Q: The target is the protein with UniProt accession Q9H9L3: PRKMVAIDCEMVGTGPKGHVSSLARCSIVNYNGDVLYDEYILPPCHIVDYRTRWSGIRKQHMVNATPFKIARGQILKILTGKIVVGHAIHNDFKALQYFHPKSLTRDTSHIPPLNRKADCPENATMSLKHLTKKLLNRDIQVGKSGHSSVEDAQATMELYKLVEVEWEEHLARNPP

The starting antibody Fv is: VH: QVQLVQSGAEVKKPGASVKVSCKASGYTFTDYYMHWVRQAPGQGLEWVGWIDPDSGGTFYAQKFRGRVTMTRDTSISTAYMELSRLRSDDTAVYYCARGDYSYSYEFDLWGRGTLVTVSS VL: QAVLTQPPSVSGAPGQRVTISCTGSSSNIGAGYDVHWYQQLPGTAPKLLIYDNSNRPSGVPDRFSGSKSGTSASLAITGLQAEDEADYYCQSYDSSLEAWVFGGGTQLTVL

Computed backbone of the complex, before any changes:
């Protein structure tokens, strides 16, 4: 079967004043939305700012979290050779310290046909929350407890499916 | 005009450190990775590492880990590369180069290079 | 010991066509990473010539073209001119080294 997954990551603040974004959770789902990976990840540096309002990460999540180096190896094994879908996905790859091949990367924040379906300007960068509400009639990232990376990855895959045939044909004719 | 302006040539003895600067102008400094690439005399290009000027995050090629430090000052749009415990085989022209980290891996803008000579 | 292999030199007469090969492996070009090409004139910094295998930046003449197949890439220069005399480098990303990798460079001589 075609190898396509969606990924979403949550980051915490490390480094001076908590300004460096370090990976603290990663969720990967398959084409059908089944969870292939969902782990809390312990950054290699001291956590200065959990960013809980957005990340959903709390101190207790780090107690038994998988060390970054181990988690990265597990995640990269899942991603290798697959089309990887994400929203503003360069931030996820940056946090993983990894560059996935451009020809195998799909970013729902940069797909003009998807924006068009949402009655948004074709070249605007729209939030995942906004697109999900407009196109799937679903509210995600509700409340102040932080985002769910599983929920976000699943939404991202569903959004991509809305434009998958058109966009894959476009990319075949216009290789990235 | 969009450009990267690098600091001048340096002559160092083995064991010393060198810090090369790269000032960006004509574009938003924090929107692109800054890469460092070196070229020993008569040799090819060798990637050293990158810094994300927005976060200050860095990633170094394995060969340079433990000897290189990349930093930046966003208030003056300047990236820095410091290489310590210099050896004669570190003699090279050191380039800064801009890379788009969105979906492109190419280096579309280069500084003119800074010659670092390490001689005993 | 460049990760990507290029011929050390190529030559051609004005008006002719030359090609420069760039051979990688399954961890770089073969993994799907794109190939970029740089031209380096004597005494100057490299300049982006071809990106994403075959695209030309603004200002690069259409007599420069690139292609990729399998684990290899090729740069073609047609209508060869004296100012094309330079060193040419291919570049890609290698996932096992976690690094941007360059070819060893090819010196083009225009006869």
């Amino acid at each position: 079967p075609r190898k396509m997954v969606a990924i979403d990551c949550e980051m915490v603040g490390t480094g001076p004043k908590g300004h460096v974004s370090s990976l603290a959770r990663c969720s990967i789902v398959n084409y059908n939305g089944d969870v292939l990976y969902d782990e809390y990840i312990l950054p290699p540096c001291h956590i200065v700012d959990y960013r809980t309002r957005w990340s959903g990460i709390r101190k207790q999540h780090m107690v038994n979290a998988t060390p970054f180096k181990i988690a990265r190896g597990q995640i990269l094994k899942i991603l290798t050779g697959k089309i990887v879908v994400g929203h503003a996905i360069h931030n996820d790859f940056k946090a993983l310290q990894y560059f996935h091949p451009k020809s195998l990367t799909r970013d729902t924040s940069h797909i003009p046909p998807l924006n068009r379906k949402a009655d948004c300007p074709e070249n605007a960068t729209m939030s995942l929350k906004h697109l999900t509400k407009k196109l799937l009639n679903r509210d995600i990232q509700v409340g102040k407890s932080g985002h769910s990376s599983v929920e976000d990855a699943q939404a991202t895959m569903e959004l991509y499916k809305l434009v998958e045939v058109e966009w894959e044909e476009h990319l075949a004719r216009n290789p990235p | 005009q969009v450009q990267l302006v690098q600091s001048g040539a340096e002559v160092k003895k083995p064991g010393a450190s060198v810090k090369v600067s790269c000032k960006a102008s004509g574009y938003t400094f924090t929107d692109y990775y800054m890469h460092w690439v070196r070229q020993a005399p008569g040799q090819g290009l060798e990637w050293v590492g990158w810094i994300d000027p927005d976060s200050g995050g860095t990633f170094y090629a394995q060969k340079f880990r433990g000897r290189v430090t990349m930093t930046r000052d966003t208030s003056i749009s300047t990236a820095y590369m410091e290489l310590s415990r210099l050896r004669s085989d570190d003699t090279a022209v050191y380039y800064c180069a801009r890379g788009d980290y969105s979906y492109s891996y190419e280096f579309d803008l280069w500084g003119r290079g800074t010659l670092v000579t390490v001689s005993s | 010991q460049a990760v990507l292999t290029q011929p050390p030199s190529v030559s051609g007469a004005p008006g002719q066509r030359v090609t420069i090969s760039c051979t990688g492996s399954s961890s770089n070009i073969g993994a799907g990473y794109d190939v970029h090409w740089y031209q380096q004139l004597p005494g100057t910094a490299p300049k982006l010539l071809i990106y994403d295998n075959s695209n030309r930046p603004s200002g690069v003449p259409d007599r420069f073209s690139g292609s990729k197949s399998g684990t290899s890439a090729s740069l073609a220069i047609t209508g060869l001119q004296a100012e094309d005399e330079a060193d040419y480098y291919c570049q890609s990303y290698d996932s096992s080294l976690e690094a941007w990798v360059f070819g060893g460079g090819t010196q083009l001589t225009v006869l």

Which site are we looking at?

A: It includes the target loop from Q97 to L104 and helix residues such as R72, H90 and K94. Numbering is sequential along each chain, without an antibody scheme. All structures, and all verdicts on binding, are computed rather than measured.

Q: The start has no reliable pose, so its contacts are unknown. Does light Y93F, in CDR-L3, sacrifice binding strength?

A: No, predicted binding stays equally poor. Removing the hydroxyl yields no settled pose, so the start is kept.

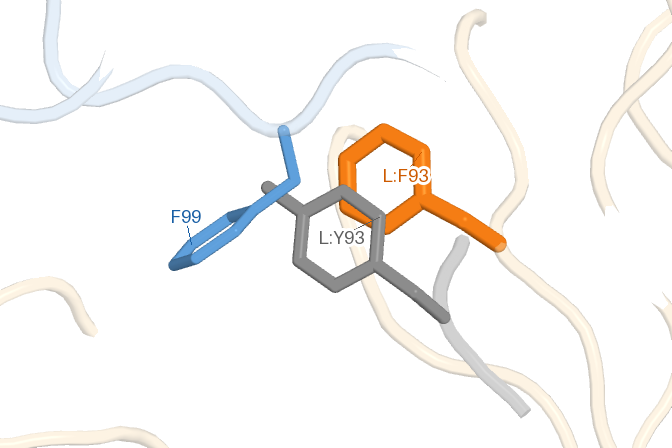
Light Y93F beside target F99, with the old side chain gray, the new one orange and the target blue. The close-ups each come from a single predicted structure, whose polar contacts are dashed; a bond that most other predictions lack is treated as absent in the text.

Q: Does heavy R65E, in the framework, improve binding, or is it a liability?

A: Neither; the prediction is just as poor. The charge reversal leaves the pose uncertain and is dropped.

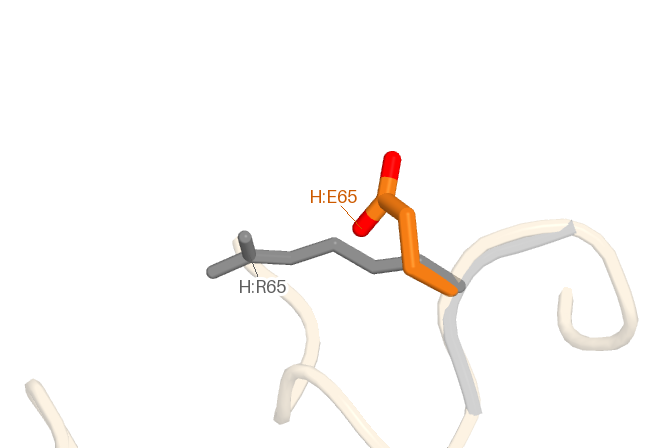
Heavy R65E, with the old binder laid onto the new pose and no target residue near enough to draw.

Q: Which way does light S95F, in CDR-L3, shift affinity?

A: Upward; predicted affinity rises sharply. A credible pose appears, with light F95 against target T80. A hydrophobic side chain plausibly offers a foothold that the small, polar serine cannot. This becomes the best design so far.

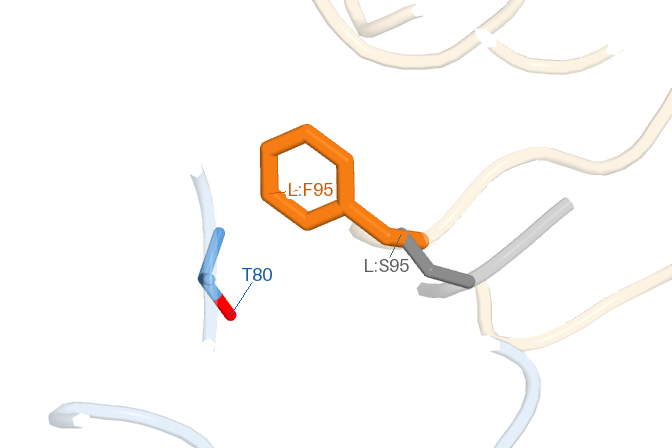
Light S95F with target T80.

Q: Heavy Y105 in CDR-H3 rests on target F99 and hydrogen-bonds to the target H100 backbone. Light G32 in CDR-L1 grazes target P101 and S103, and light F95 meets target T80. Do heavy Y105L, light G32Y and light F95L together sacrifice strength?

A: Yes, predicted strength falls, and none is kept. The pose changes: heavy L105 meets target T80, light Y32 meets target K69, I70 and G73, and light L95 meets target L76 and Y98. The lost hydrogen bond or the bulk at light 32 may displace the antibody, but neither is tested alone.

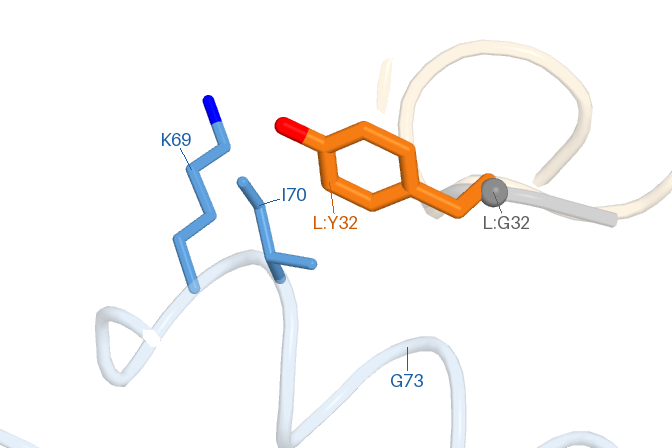
Light G32Y with target K69, I70 and G73, the old binder laid onto the new pose.

Q: In CDR-H3, heavy Y103 lies against target K102, which heavy S104 brushes; heavy R65 has no stable contact. Is combining heavy R65E, Y103F and S104G an improvement or a liability?

A: Probably a liability, as modelled, so the set is dropped. Heavy F103 still meets target K102, light D52 gains packing there, and heavy G104 skims target F99. These contacts don't explain a decline.

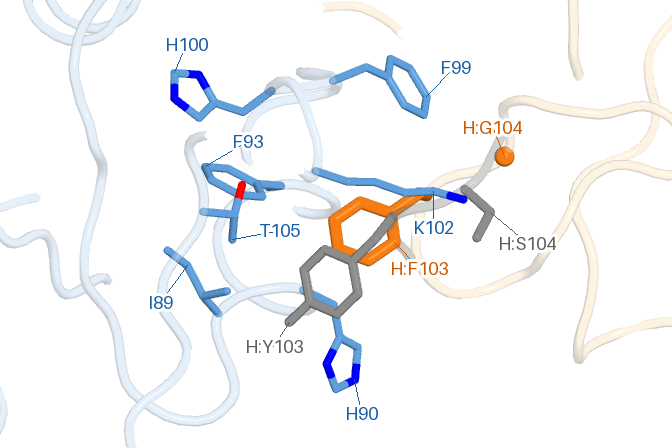
Heavy Y103F and S104G amid target residues including H90, F93, F99 and K102.

Q: Heavy Y105 holds target F99 and the H100 backbone, while light D52 in CDR-L2 forms a salt bridge with target K102. Where do heavy Y105S and light D52Q send affinity?

A: Downward; predicted affinity drops steeply, and no dependable pose remains. Serine lacks the ring's reach and glutamine lacks the charge, so two anchors likely vanish at once, though their shares are unknown. Both original residues stay.

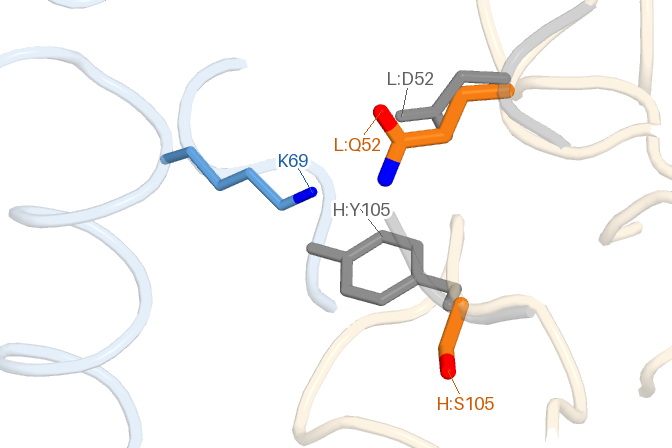
Heavy Y105S and light D52Q with target K69, the old binder laid onto the new pose.

Q: Heavy G57, in CDR-H2, and heavy R65 make no lasting contact, and heavy S104 brushes target K102. Do heavy G57T, R65E and S104G sacrifice strength?

A: No, predicted strength improves, and all three enter the best design so far. Heavy T57 packs against target Q97, and heavy Y33 gains contact with target K94; heavy E65 and G104 have no steady partner. The added packing may help, but this trial doesn't isolate the threonine.

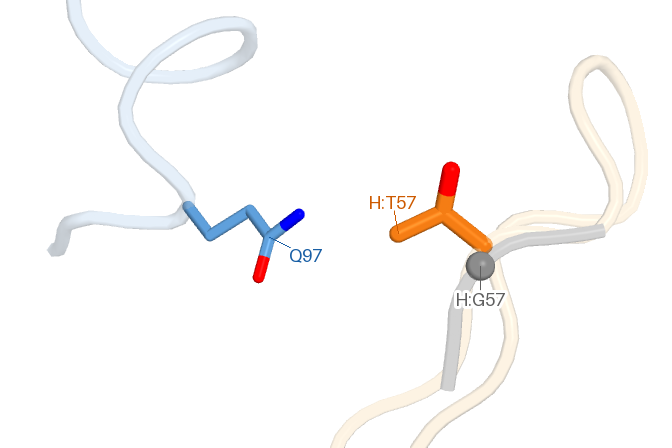
Heavy G57T with target Q97.

Q: Heavy S102, in CDR-H3, sits against target H90. Does heavy S102Q improve binding, or is it a liability?

A: It's a severe predicted liability. This substitution alone leaves no trustworthy pose, suggesting that the longer glutamine doesn't fit beside target H90. Serine stays.

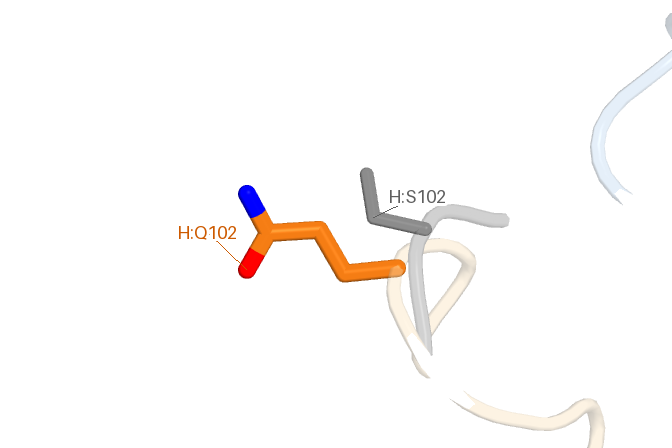
Heavy S102Q, with the old binder laid onto the new pose and no target residue within drawing range.

Q: Heavy T57 contacts target Q97. In CDR-L1, light A31 grazes target P101 and L104, and light H36 has no regular partner. Which way do heavy T57G, light A31V and light H36Y move affinity?

A: Probably downward in the prediction, so they are dropped. Heavy G57 loses target Q97, light V31 adds only faint contacts with target R2 and G81, and light Y36 just reaches target K102. Target K94 trades heavy Y33 packing for a salt bridge with heavy D54, and heavy Y103 gains a backbone hydrogen bond to target K102. These mixed changes identify no clear cause.

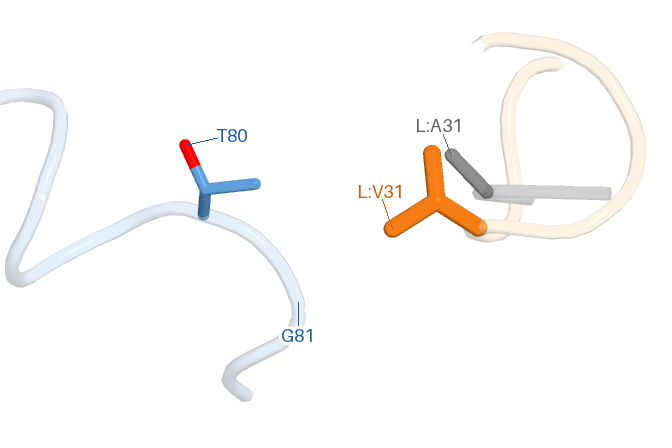
Light A31V with target T80 and G81.

Q: Light N53, in CDR-L2, also lacks a steady contact. Does light N53Y, with heavy T57G and light H36Y, sacrifice strength?

A: No, predicted strength is roughly preserved, and the best design so far stands. Light Y53 skims target P175 and P176, while light Y36 finds no partner. Heavy 57 and heavy Y33 again lose their packing, perhaps offset by the bridge from heavy D54 to target K94.

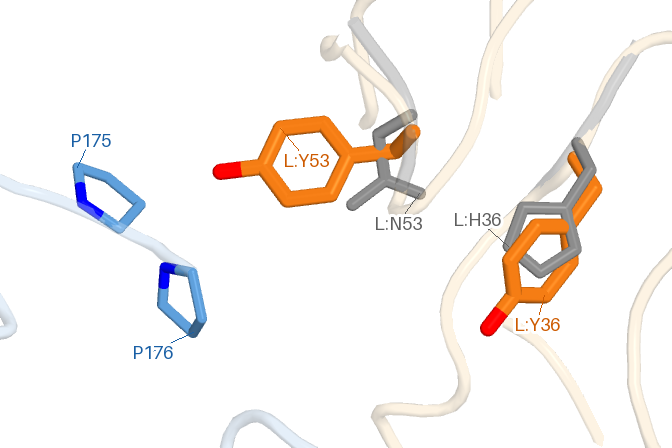
Light N53Y and H36Y with target P175 and P176.

Q: Heavy F59, in CDR-H2, lightly touches target R72 and Q97. Is heavy F59L, again with heavy T57G and light H36Y, an improvement or a liability?

A: It's a predicted liability and is not kept. Heavy L59 grazes only target R72, heavy G57 grazes target Q97, and target K94 makes the same partner swap. Since the previous trial tolerates the other two substitutions, suspicion falls on losing the aromatic ring, though its light contacts explain little.

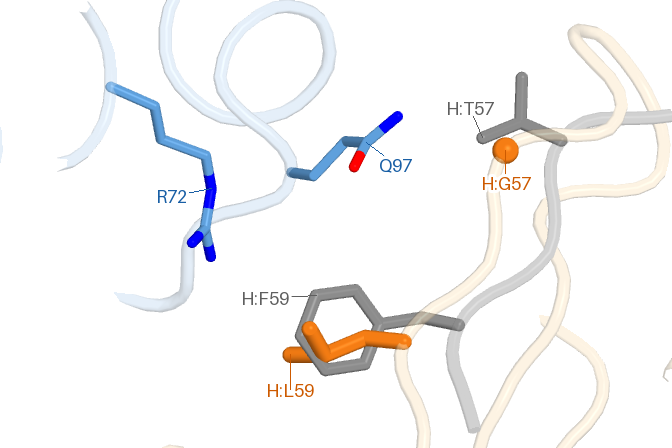
Heavy T57G and F59L with target R72 and Q97.

Q: Heavy D31, in CDR-H1, has no stable contact, light G32 grazes target P101 and S103, and light F95 rests on target T80. How do heavy D31N, light G32A and light F95I shift affinity?

A: Upward; predicted affinity rises, and all three are carried forward. Light A32 nestles against target P101 and L104, light I95 meets target Y98, and heavy N31 stays unengaged. A methyl group and a branched side chain plausibly fit these nonpolar surfaces better, though their effects can't be separated.

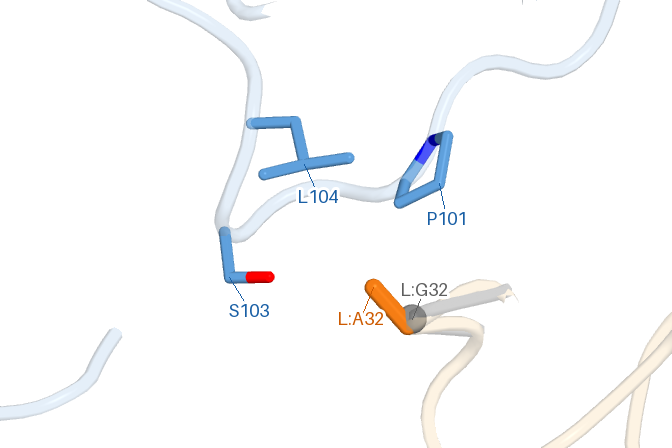
Light G32A with target P101, S103 and L104.

Q: Heavy T57 still meets target Q97, and light H36 remains unengaged. Do heavy T57G and light H36Y by themselves sacrifice strength?

A: No, computed strength is about the same, and the pair isn't adopted. Contact with target Q97 fades and heavy S55 leaves target V20, but heavy D54 bridges to target K94 and heavy Y103 gains a backbone hydrogen bond to target K102. These may compensate, so the threonine seems dispensable.

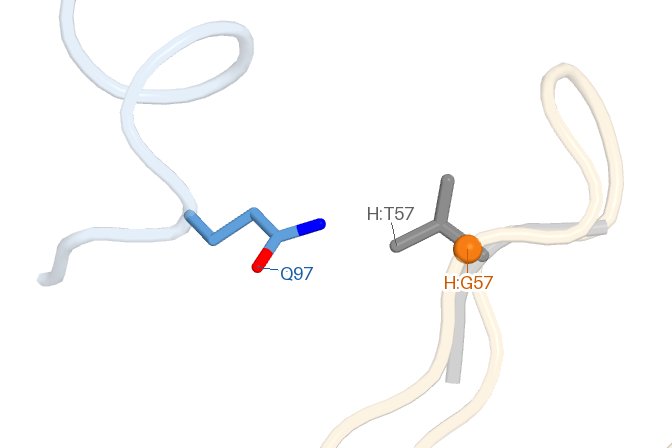
Heavy T57G with target Q97.

Q: Light D34, in CDR-L1, only brushes target K102. Does light D34Q improve binding, or is it a liability?

A: Neither; it's predicted to be about neutral, so aspartate stays. Light Q34 packs against target K102 and hydrogen-bonds to its backbone, and heavy Y103 gains packing with target I89, K102 and T105. However, heavy S102 loses target H90, which may cancel those gains.

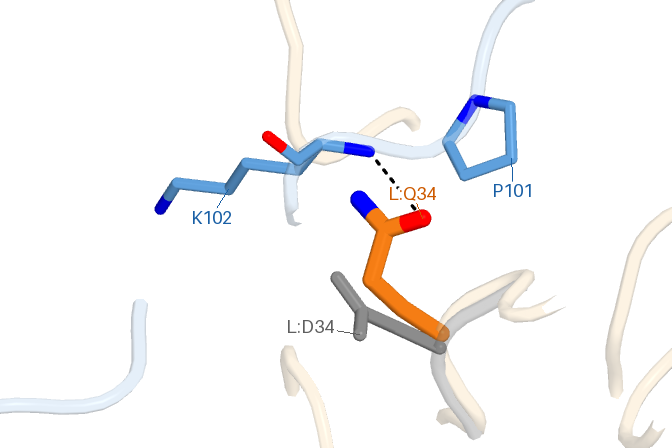
Light D34Q with target P101 and K102.

Q: Which design is best overall?

A: The one carrying heavy D31N, G57T, R65E and S104G with light G32A and S95I. It has a confidently modelled interface and is predicted to bind far better than the start: VH: QVQLVQSGAEVKKPGASVKVSCKASGYTFTNYYMHWVRQAPGQGLEWVGWIDPDSGTTFYAQKFEGRVTMTRDTSISTAYMELSRLRSDDTAVYYCARGDYSYGYEFDLWGRGTLVTVSS VL: QAVLTQPPSVSGAPGQRVTISCTGSSSNIGAAYDVHWYQQLPGTAPKLLIYDNSNRPSGVPDRFSGSKSGTSASLAITGLQAEDEADYYCQSYDISLEAWVFGGGTQLTVL

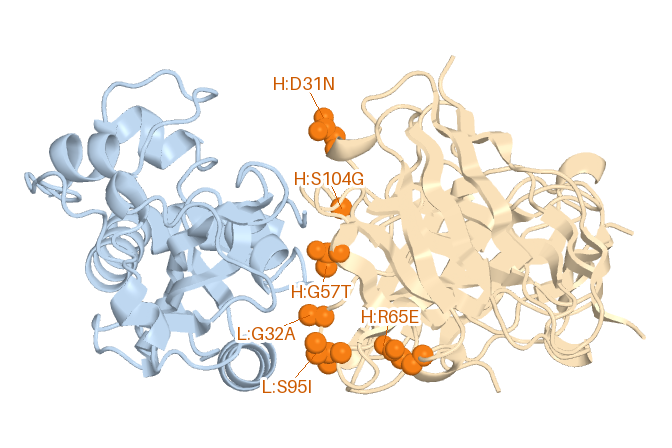
The final complex, with the target pale blue, the binder pale orange and side chains that differ from the start as orange spheres.

Q: What does this target want from a binder?

A: The predictions favor aromatic rings around target F99, supplied by heavy Y33, W50, Y101 and Y105 and light Y33, Y93 and W100. Heavy Y101, heavy Y105 and light Y33 also hydrogen-bond to the target backbone, a double role that suits tyrosine. Acidic side chains meet the surrounding positive charges: heavy D52 pairs with target K94, light D52 with target K102, and light E98 with target R72.

They also favor a hydrophobic residue at light 95, either phenylalanine or isoleucine, and small residues at heavy 102 and probably light 32. They argue against glutamine at heavy 102, losing heavy Y105 and light D52 together and, less certainly, giving up the ring of heavy F59. Extra glancing contacts at the rim bring no predicted gain.